# Mutating a nanobody against an anti-sigma factor antagonist

The target was an anti-sigma factor antagonist from Streptosporangiaceae.

Target sequence: MRHQHLPGLSLIALAGEIDRTTSAQLADYVARVRRAGDHVVFDLTELRFLDSSGLRVLLMCAQACAAEGVQVHLAGARAAPARLLTTTGLGGHLPVHAEVEQAITAAVTQGG

Starting nanobody, numbered sequentially rather than by an antibody scheme: EVQLVESGGGLVQAGGSLRLSCVASGIDVDIHTLAWYRQPPGNERDWVATIWLDSIKYADSVKGRFTVSRDNAKNTLYLQMNSLEPEDTATYYCWDKDNKIWGQGTLVTVSS

Folding the sequences together gives this model.
Amino acid sequence: MRHQHLPGLSLIALAGEIDRTTSAQLADYVARVRRAGDHVVFDLTELRFLDSSGLRVLLMCAQACAAEGVQVHLAGARAAPARLLTTTGLGGHLPVHAEVEQAITAAVTQGG
Amino acid sequence: EVQLVESGGGLVQAGGSLRLSCVASGIDVDIHTLAWYRQPPGNERDWVATIWLDSIKYADSVKGRFTVSRDNAKNTLYLQMNSLEPEDTATYYCWDKDNKIWGQGTLVTVSS
């Protein structure tokens, strides 16, 4: 997992598999690197697997961001992660973008 | 497909208690935004409570009397209703905000 801070935005890149055995590590990482008041973009380009336990971590981040008036964006999901995101109906909490640049643009233009 | 099925309604005396159940299929109750609404006879649906992740919010009219909980193993959302008043008479609905799906409702009648 890697991160980068931009003005008003925390970019967090995920890789490998996020499931019940790794979701606690993801939650701890997000809590350490996210800045309060930043929009968050999760870059899922290198993510191979995501299940409901990983989704819950992303949703907890979205809940925290919503309380701060900012949003979470997902970008670059492929294969199984993309299918999961499509079928769950959670796009209202977790807007999904095809590419990271689109998510960054959306976060910057919505953040005000 | 997403389905929500409410049960547990019935006739109860004022001051009594009742527990409603909403069994979900096609979603996980621990990640979706779920709510209880009620529709008193001849009136519009009124919001009762919303649960999302670890956050629960209640309408002022039910705070302290109603409790929302869930059982993830049974994929079931509950509404525990205590200190019932005749004004609580309504058809109670479970709602999935993320997928915009209503259950069929369960009737609660509170008699004096």
């Amino acid at each position: 997992m890697r991160h980068q801070h931009l003005p008003g935005l925390s970019l967090i890149a995920l890789a490998g598999e996020i499931d019940r055995t790794t979701s606690a590590q993801l939650a701890d990482y997000v809590a350490r690197v996210r800045r309060a008041g930043d929009h968050v973009v999760f870059d899922l380009t290198e993510l191979r697997f995501l299940d409901s336990s990983g989704l819950r971590v992303l949703l907890m981040c979205a809940q925290a961001c919503a309380a701060e008036g900012v949003q979470v964006h997902l970008a670059g999901a492929r294969a199984a992660p993309a299918r999961l995101l499509t079928t769950t109906g959670l796009g209202g909490h977790l807007p999904v973008h095809a590419e990271v640049e689109q998510a960054i643009t959306a976060a910057v233009t919505q953040g005000g | 497909e997403v389905q929500l099925v409410e049960s547990g309604g019935g006739l109860v005396q004022a001051g009594g208690s009742l527990r409603l159940s909403c069994v979900a299929s096609g979603i996980d109750v621990d990640i979706h935004t779920l709510a209880w609404y009620r529709q008193p006879p001849g009136n519009e649906r009124d919001w009762v409570a919303t649960i999302w992740l670890d956050s629960i919010k209640y309408a002022d009219s039910v705070k302290g009397r109603f409790t929302v909980s869930r059982d993830n193993a049974k994929n079931t959302l509950y509404l525990q209703m205590n200190s019932l008043e005749p004004e609580d008479t309504a058809t109670y609905y479970c709602w999935d905000k993320d997928n915009k799906i209503w259950g069929q409702g369960t009737l609660v009648t509170v008699s004096s």

Every structure and binding outcome here was computed, not measured.

## 1. D98→Y

The binder's D98, in CDR3, packed against target L90 and hydrogen-bonded to H93. Set against the starting design, the D98→Y variant was predicted to be a weaker binder. It had no reliable pose, so the cause is uncertain, but tyrosine may have been too bulky here.

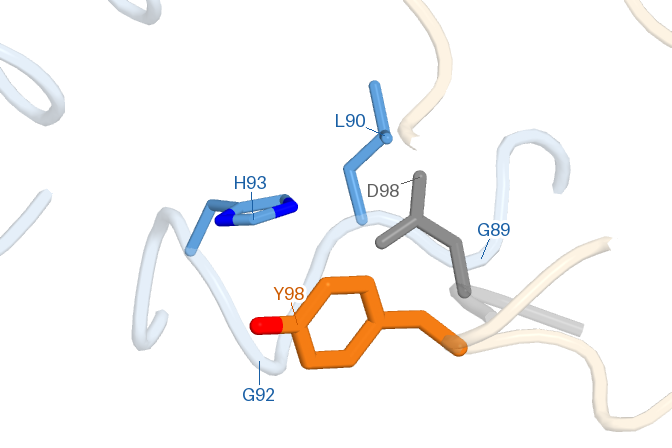
D98→Y overlaid on the earlier pose near target G89, L90, G92 and H93, with the old side chain gray, the new one orange and target residues blue. These views use one predicted model apiece and draw its polar contacts as dashes; the description keeps to bonds found in a majority of the models.

## 2. D98→G

This mutation removed the side chain that touched target L90 and H93. In the D98→G variant, predicted recognition of the target was greatly improved, and it became the current lead.

G98 only grazed target T86, T87 and G89, but the pose shifted. In the binder's CDR1, D28 gained a hydrogen bond to target S52, I31 packed on that serine, and D30 traded a backbone hydrogen bond to R56 for a salt bridge. Binder H32 lost its hydrogen bond to target T88 and its packing on L90. Removing the side chain probably let the nanobody settle into a better fit.

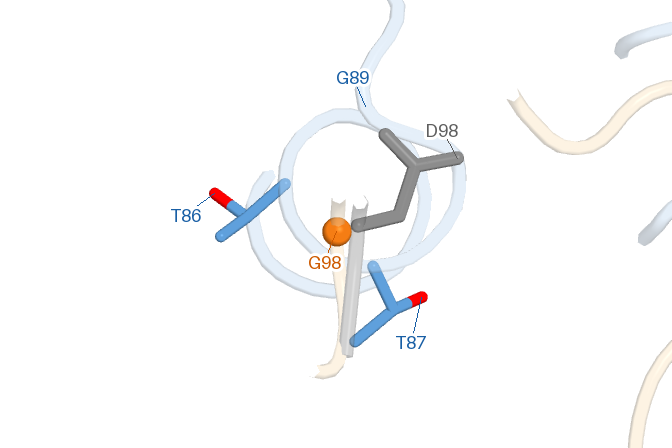
D98→G near target T86, T87 and G89, with the old binder overlaid on the new pose.

## 3. I31→V

The binder's I31, in CDR1, packed on target S52, L59 and T88. For this binder, I31→V was predicted to hinder binding. Valine touched L55, R56 and L59 but lost S52 and T88. One carbon shorter, it apparently could not span the same surface.

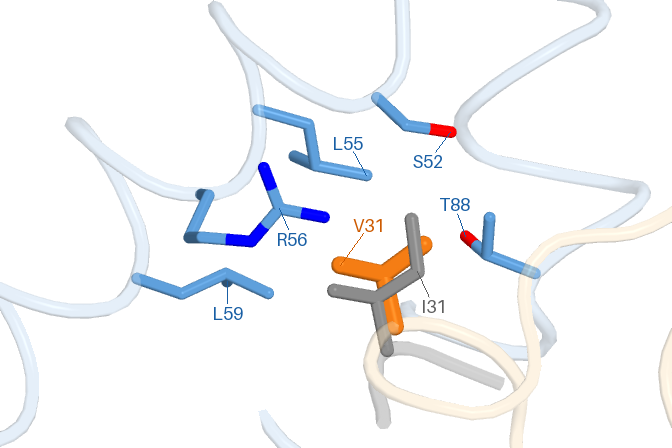
I31→V among target S52, L55, R56, L59 and T88.

## 4. D54→N/G98→P

The binder's D54, in CDR2, hydrogen-bonded to target Q63, while G98 brushed T86, T87 and G89. Compared with the current lead, D54→N/G98→P produced much looser predicted binding. No dependable pose emerged. Proline's rigid ring was a plausible cause, though this variant could not separate the mutations.

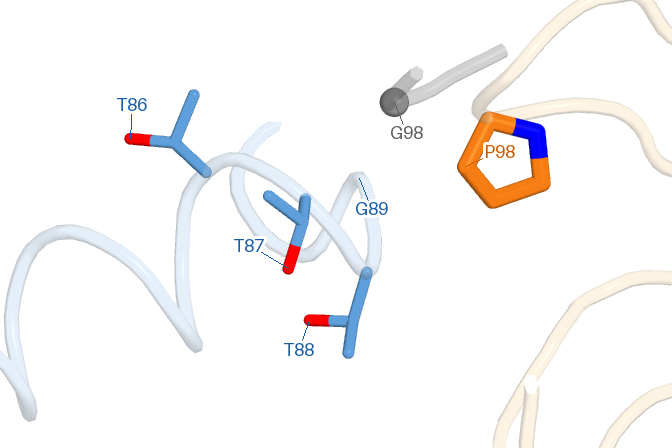
G98→P beside target T86, T87, T88 and G89.

## 5. V29→I/T33→D

In CDR1, binder V29 had no consistent target contact. T33 made a backbone-to-backbone hydrogen bond with target T88, hydrogen-bonded to H93 and to the T88 and G89 backbone, and packed on G89 and H93. The V29→I/T33→D variant was predicted to be a stronger binder, and it became the current lead.

I29 still made no lasting contact. D33 kept the backbone-to-backbone bond, the packing and the H93 bond, but lost threonine's other bonds to the target backbone. A carboxylate may suit histidine better, or isoleucine may have steadied the loop; neither was tested alone.

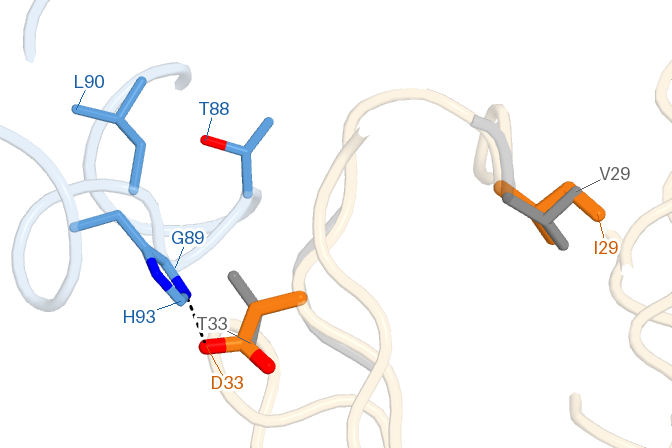
V29→I/T33→D, shown with target T88, G89, L90 and H93.

## 6. G98→F

Binder G98 lay lightly against the target from T86 to G89. In the G98→F variant, predicted recognition was far poorer than in the current lead.

The ring packed on target L59, T88, L90 and H93, and the pose moved. Binder W52 gained contacts with target Q63, and I31 reached L55. However, I31 lost L59 and T88, and binder H32 lost its hydrogen bond to the target's T87 backbone. The ring seemed to gain its contacts by displacing CDR1.

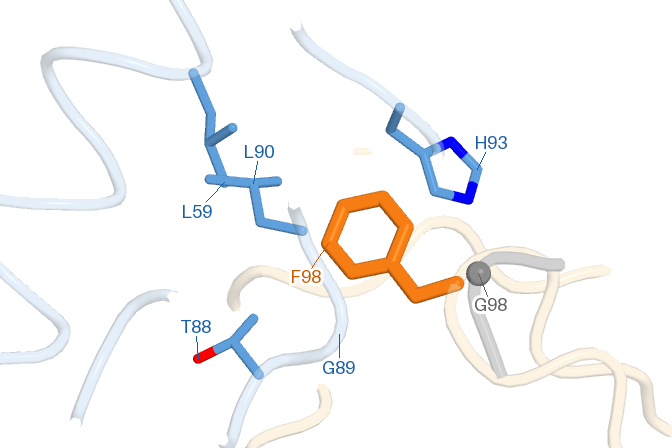
G98→F near target L59, T88, G89, L90 and H93, with the old binder overlaid on the new pose.

## 7. D54→N

Binder D54 hydrogen-bonded to target Q63. On its own, D54→N was predicted to be roughly binding-neutral, and the current lead stayed. Asparagine barely reached Q63, suggesting that the bond contributed little and that proline caused most of the loss in variant 4.

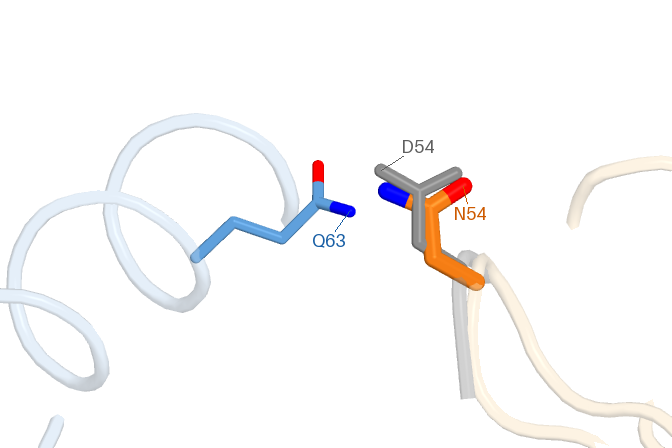
D54→N beside target Q63.

## 8. I31→Y

Binder I31 rested on target S52, R56, L59 and T88. Compared with the current lead, I31→Y produced much looser predicted binding. The model found no convincing pose. With valine also worse, this site seemed to select for isoleucine's size and shape.

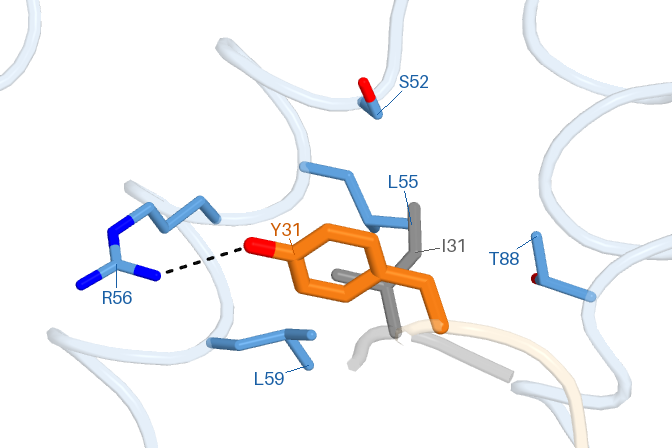
I31→Y among target S52, L55, R56, L59 and T88.

## 9. D54→L/N99→S

Binder D54 hydrogen-bonded to target Q63, and N99, in CDR3, packed on T87. Set against the current lead, the D54→L/N99→S variant was predicted to be a much weaker binder. Leucine packed on Q63 but could not hydrogen-bond through its side chain, while serine hardly touched T87. Either change could have contributed.

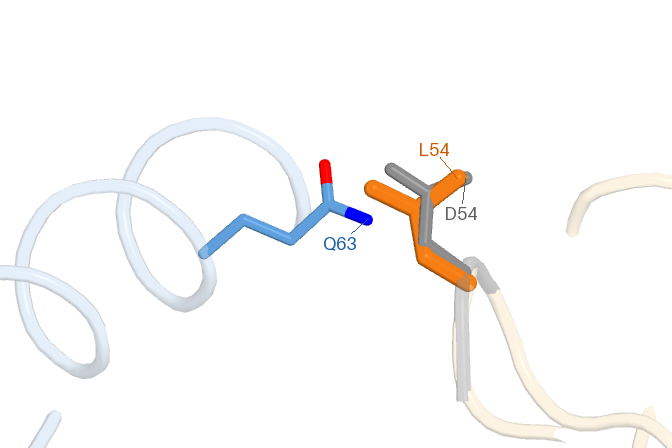
D54→L next to target Q63.

## 10. N99→S

Binder N99, which packed on target T87, was now mutated alone. In the N99→S variant, predicted recognition was poorer than in the current lead. Serine again only skimmed T87, probably because it was too short. The loss was smaller than in variant 9, hinting that leucine at 54 had added a cost there.

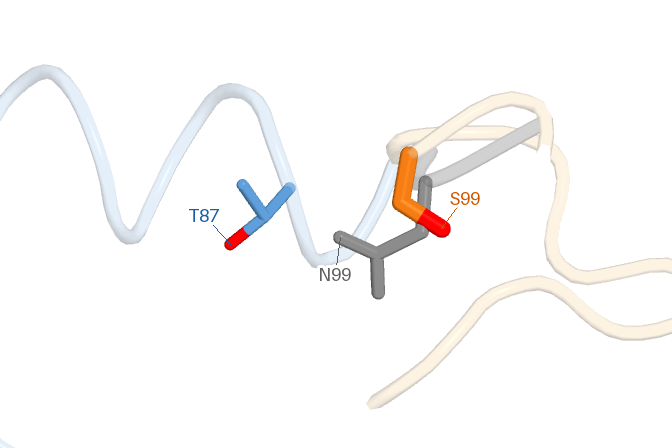
N99→S next to target T87.

## 11. H32→L/D33→S

Binder H32 hydrogen-bonded to the target's T87 backbone and packed on T88. D33 bonded to the T88 backbone and H93, and packed on G89 and H93. For this binder, H32→L/D33→S was predicted to hinder binding severely.

L32 only grazed T88, and S33 only grazed H93. In the shifted pose, binder I27 packed on target T87 and T88 and binder D28 on S52, but D30 lost its salt bridge to target R56 and N99 left T87. The mutated pair had probably anchored CDR1, though their shares were not separated.

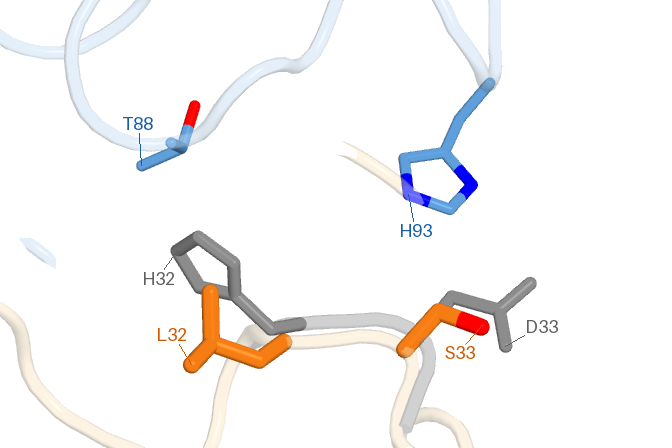
H32→L/D33→S near target T88 and H93, with the old binder overlaid on the new pose.

## 12. D30→E/G98→N

Binder D30 formed a salt bridge with target R56, and G98 brushed T86 through G89. Compared with the current lead, D30→E/G98→N produced far looser predicted binding, with no trustworthy pose. Glutamate kept the charge, so the side chain added at 98 was the likelier culprit, but neither mutation was isolated.

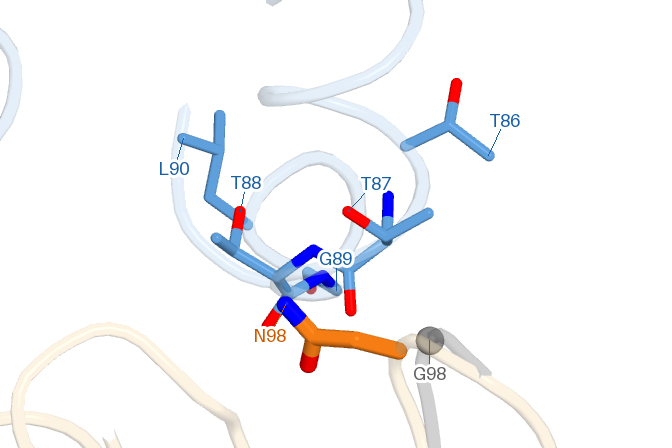
G98→N overlaid on the earlier pose near target T86, T87, T88, G89 and L90.

## 13. L53→W

The binder's L53, in CDR2, packed on target L59 and Q63. The L53→W variant was predicted to be a stronger binder, and it became the current lead.

Tryptophan packed on target R56, L59 and M60 and hydrogen-bonded to Q63. Binder I31 also gained packing on target L55, and D54 on Q63. This helical face likely suited an indole, which offers both a broad nonpolar surface and a hydrogen-bond donor.

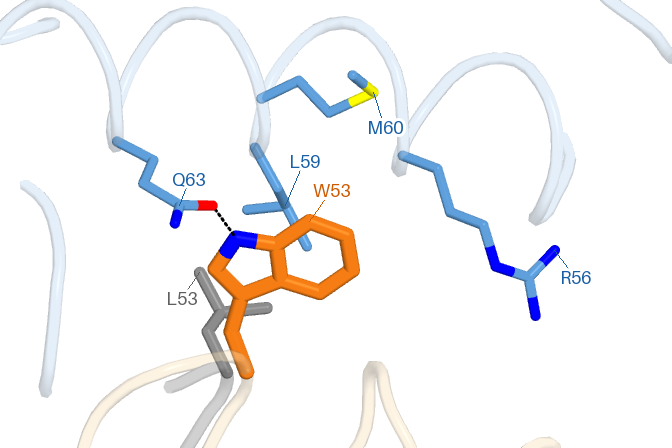
L53→W against target R56, L59, M60 and Q63.

## 14. D28→M/D33→P

Binder D28 hydrogen-bonded to target S52 and formed a salt bridge with R56, while D33 engaged T88, G89 and H93. In the D28→M/D33→P variant, predicted recognition was far poorer than in the current lead, and no pose was reliable. Methionine has no charge to offer R56, and proline has no backbone NH to donate, so either could have undermined CDR1.

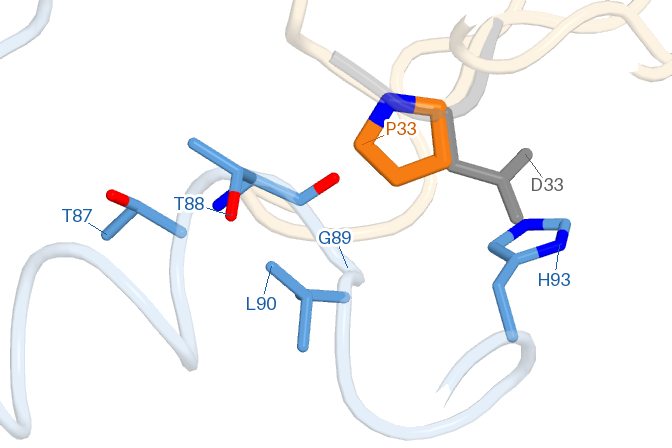
D33→P overlaid on the earlier pose near target T87, T88, G89, L90 and H93.

## 15. G98→F

In the lead carrying W53, binder G98 lightly touched target T86, T87 and G89. Here G98→F was predicted to hinder binding strongly. Phenylalanine packed on T87 and G89, this time without a change of pose. The contacts did not explain the loss, though crowding was possible.

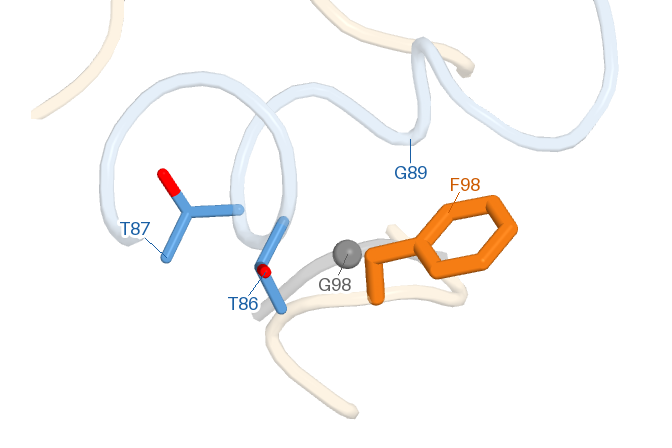
G98→F beside target T86, T87 and G89.

## 16. W52→M

The binder's W52, in CDR2, packed on target L59, L90, H93 and L94. Compared with the current lead, W52→M produced much looser predicted binding. The pose was too uncertain to read, but a slim, flexible methionine probably could not cover this leucine-rich patch as the broad ring had.

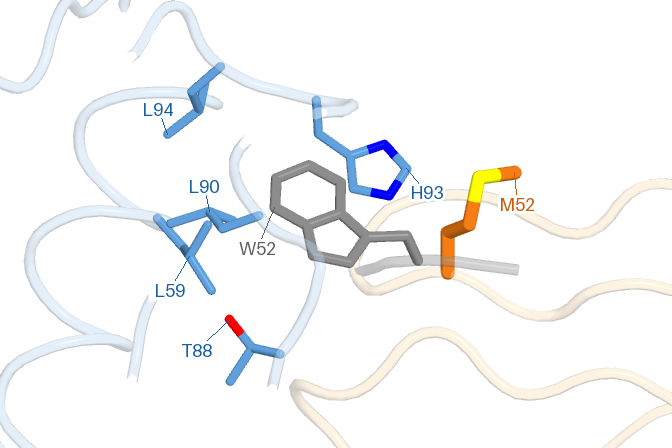
W52→M among target L59, T88, L90, H93 and L94.

## 17. G98→S

This mutation added a small polar side chain where binder G98 skimmed target T86, T87 and G89. Set against the current lead, the G98→S variant was predicted to be a much weaker binder. Serine packed on T87 and hydrogen-bonded to the G89 backbone, but binder W52 lost target L94. Even a small side chain may have disturbed the fit.

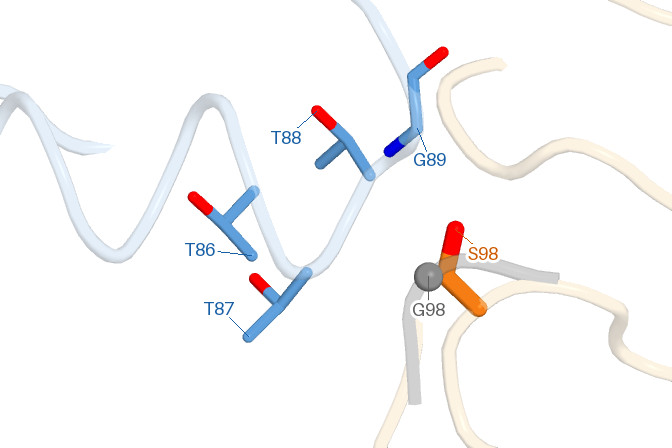
G98→S beside target T86, T87, T88 and G89.

## 18. G98→P

Proline alone replaced binder G98, next to target T86, T87 and G89. In the G98→P variant, predicted recognition was far poorer than in the current lead. Proline packed on T87, T88 and G89, and binder N99 gained a hydrogen bond to the T87 backbone, yet W52 again lost target L94. The position seemed to need glycine's small size, its backbone freedom, or both.

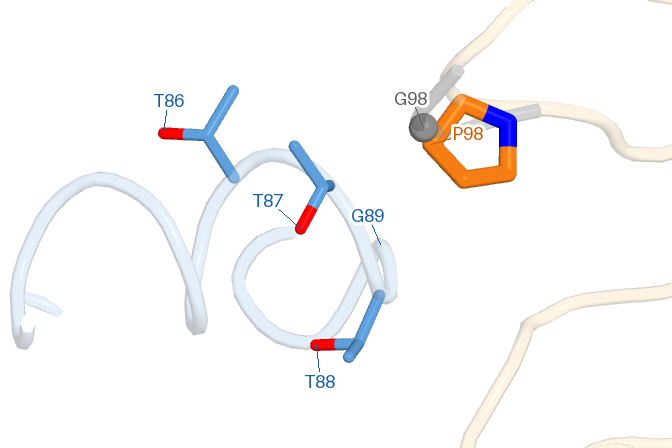
G98→P against target T86, T87, T88 and G89.

## 19. D54→H

Binder D54 packed on target Q63 and hydrogen-bonded to it. For this binder, D54→H was predicted to be about binding-neutral, and the current lead was retained. Histidine kept the bond without the packing. As with asparagine, the negative charge appeared dispensable.

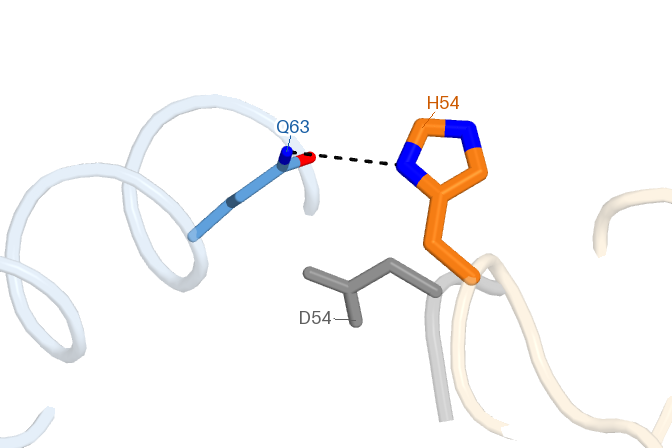
D54→H beside target Q63.

## What this target wants from a binder

The best design was variant 13, carrying V29→I/T33→D/L53→W/D98→G. It had a confidently modelled interface and was predicted to bind far better than the starting nanobody.

Final sequence: EVQLVESGGGLVQAGGSLRLSCVASGIDIDIHDLAWYRQPPGNERDWVATIWWDSIKYADSVKGRFTVSRDNAKNTLYLQMNSLEPEDTATYYCWDKGNKIWGQGTLVTVSS

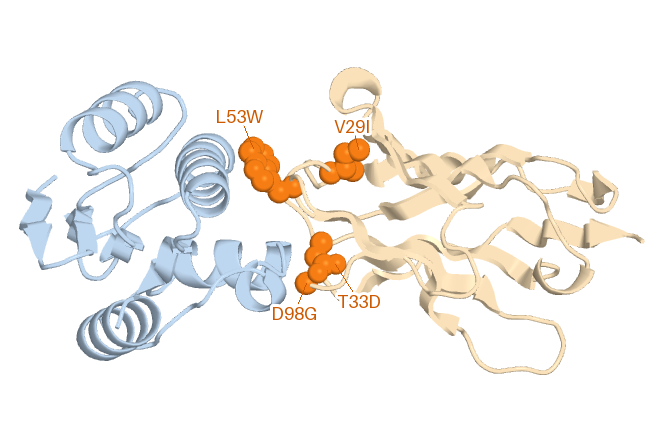
The whole final complex, with the target pale blue, the binder pale orange and side chains that differ from the start as orange spheres.

The predictions favored a nonpolar core around target L59. Binder I31 covered S52, L55, R56, L59 and T88, and both valine and tyrosine did worse. Binder W52 lay on L59, L90, H93 and L94, while W53 covered R56, L59 and M60 and bonded to Q63. Both positions favored tryptophan over the smaller residue compared with it.

Around that core, the favored design paired acidic D28 and D30 with target R56, and used H32 and D33 to hydrogen-bond to the target's T87 and T88 backbone and to H93. These binder residues were changed only in pairs, so their individual worth is less certain. Binder position 54 accepted aspartate, asparagine or histidine, and 99 preferred asparagine to serine against target T87.

Above all, the predictions favored glycine at binder position 98, beside target T86 to G89. They argued against every side chain tried there, even those that added contacts, and against shrinking the core residues or stripping CDR1 of its polar groups.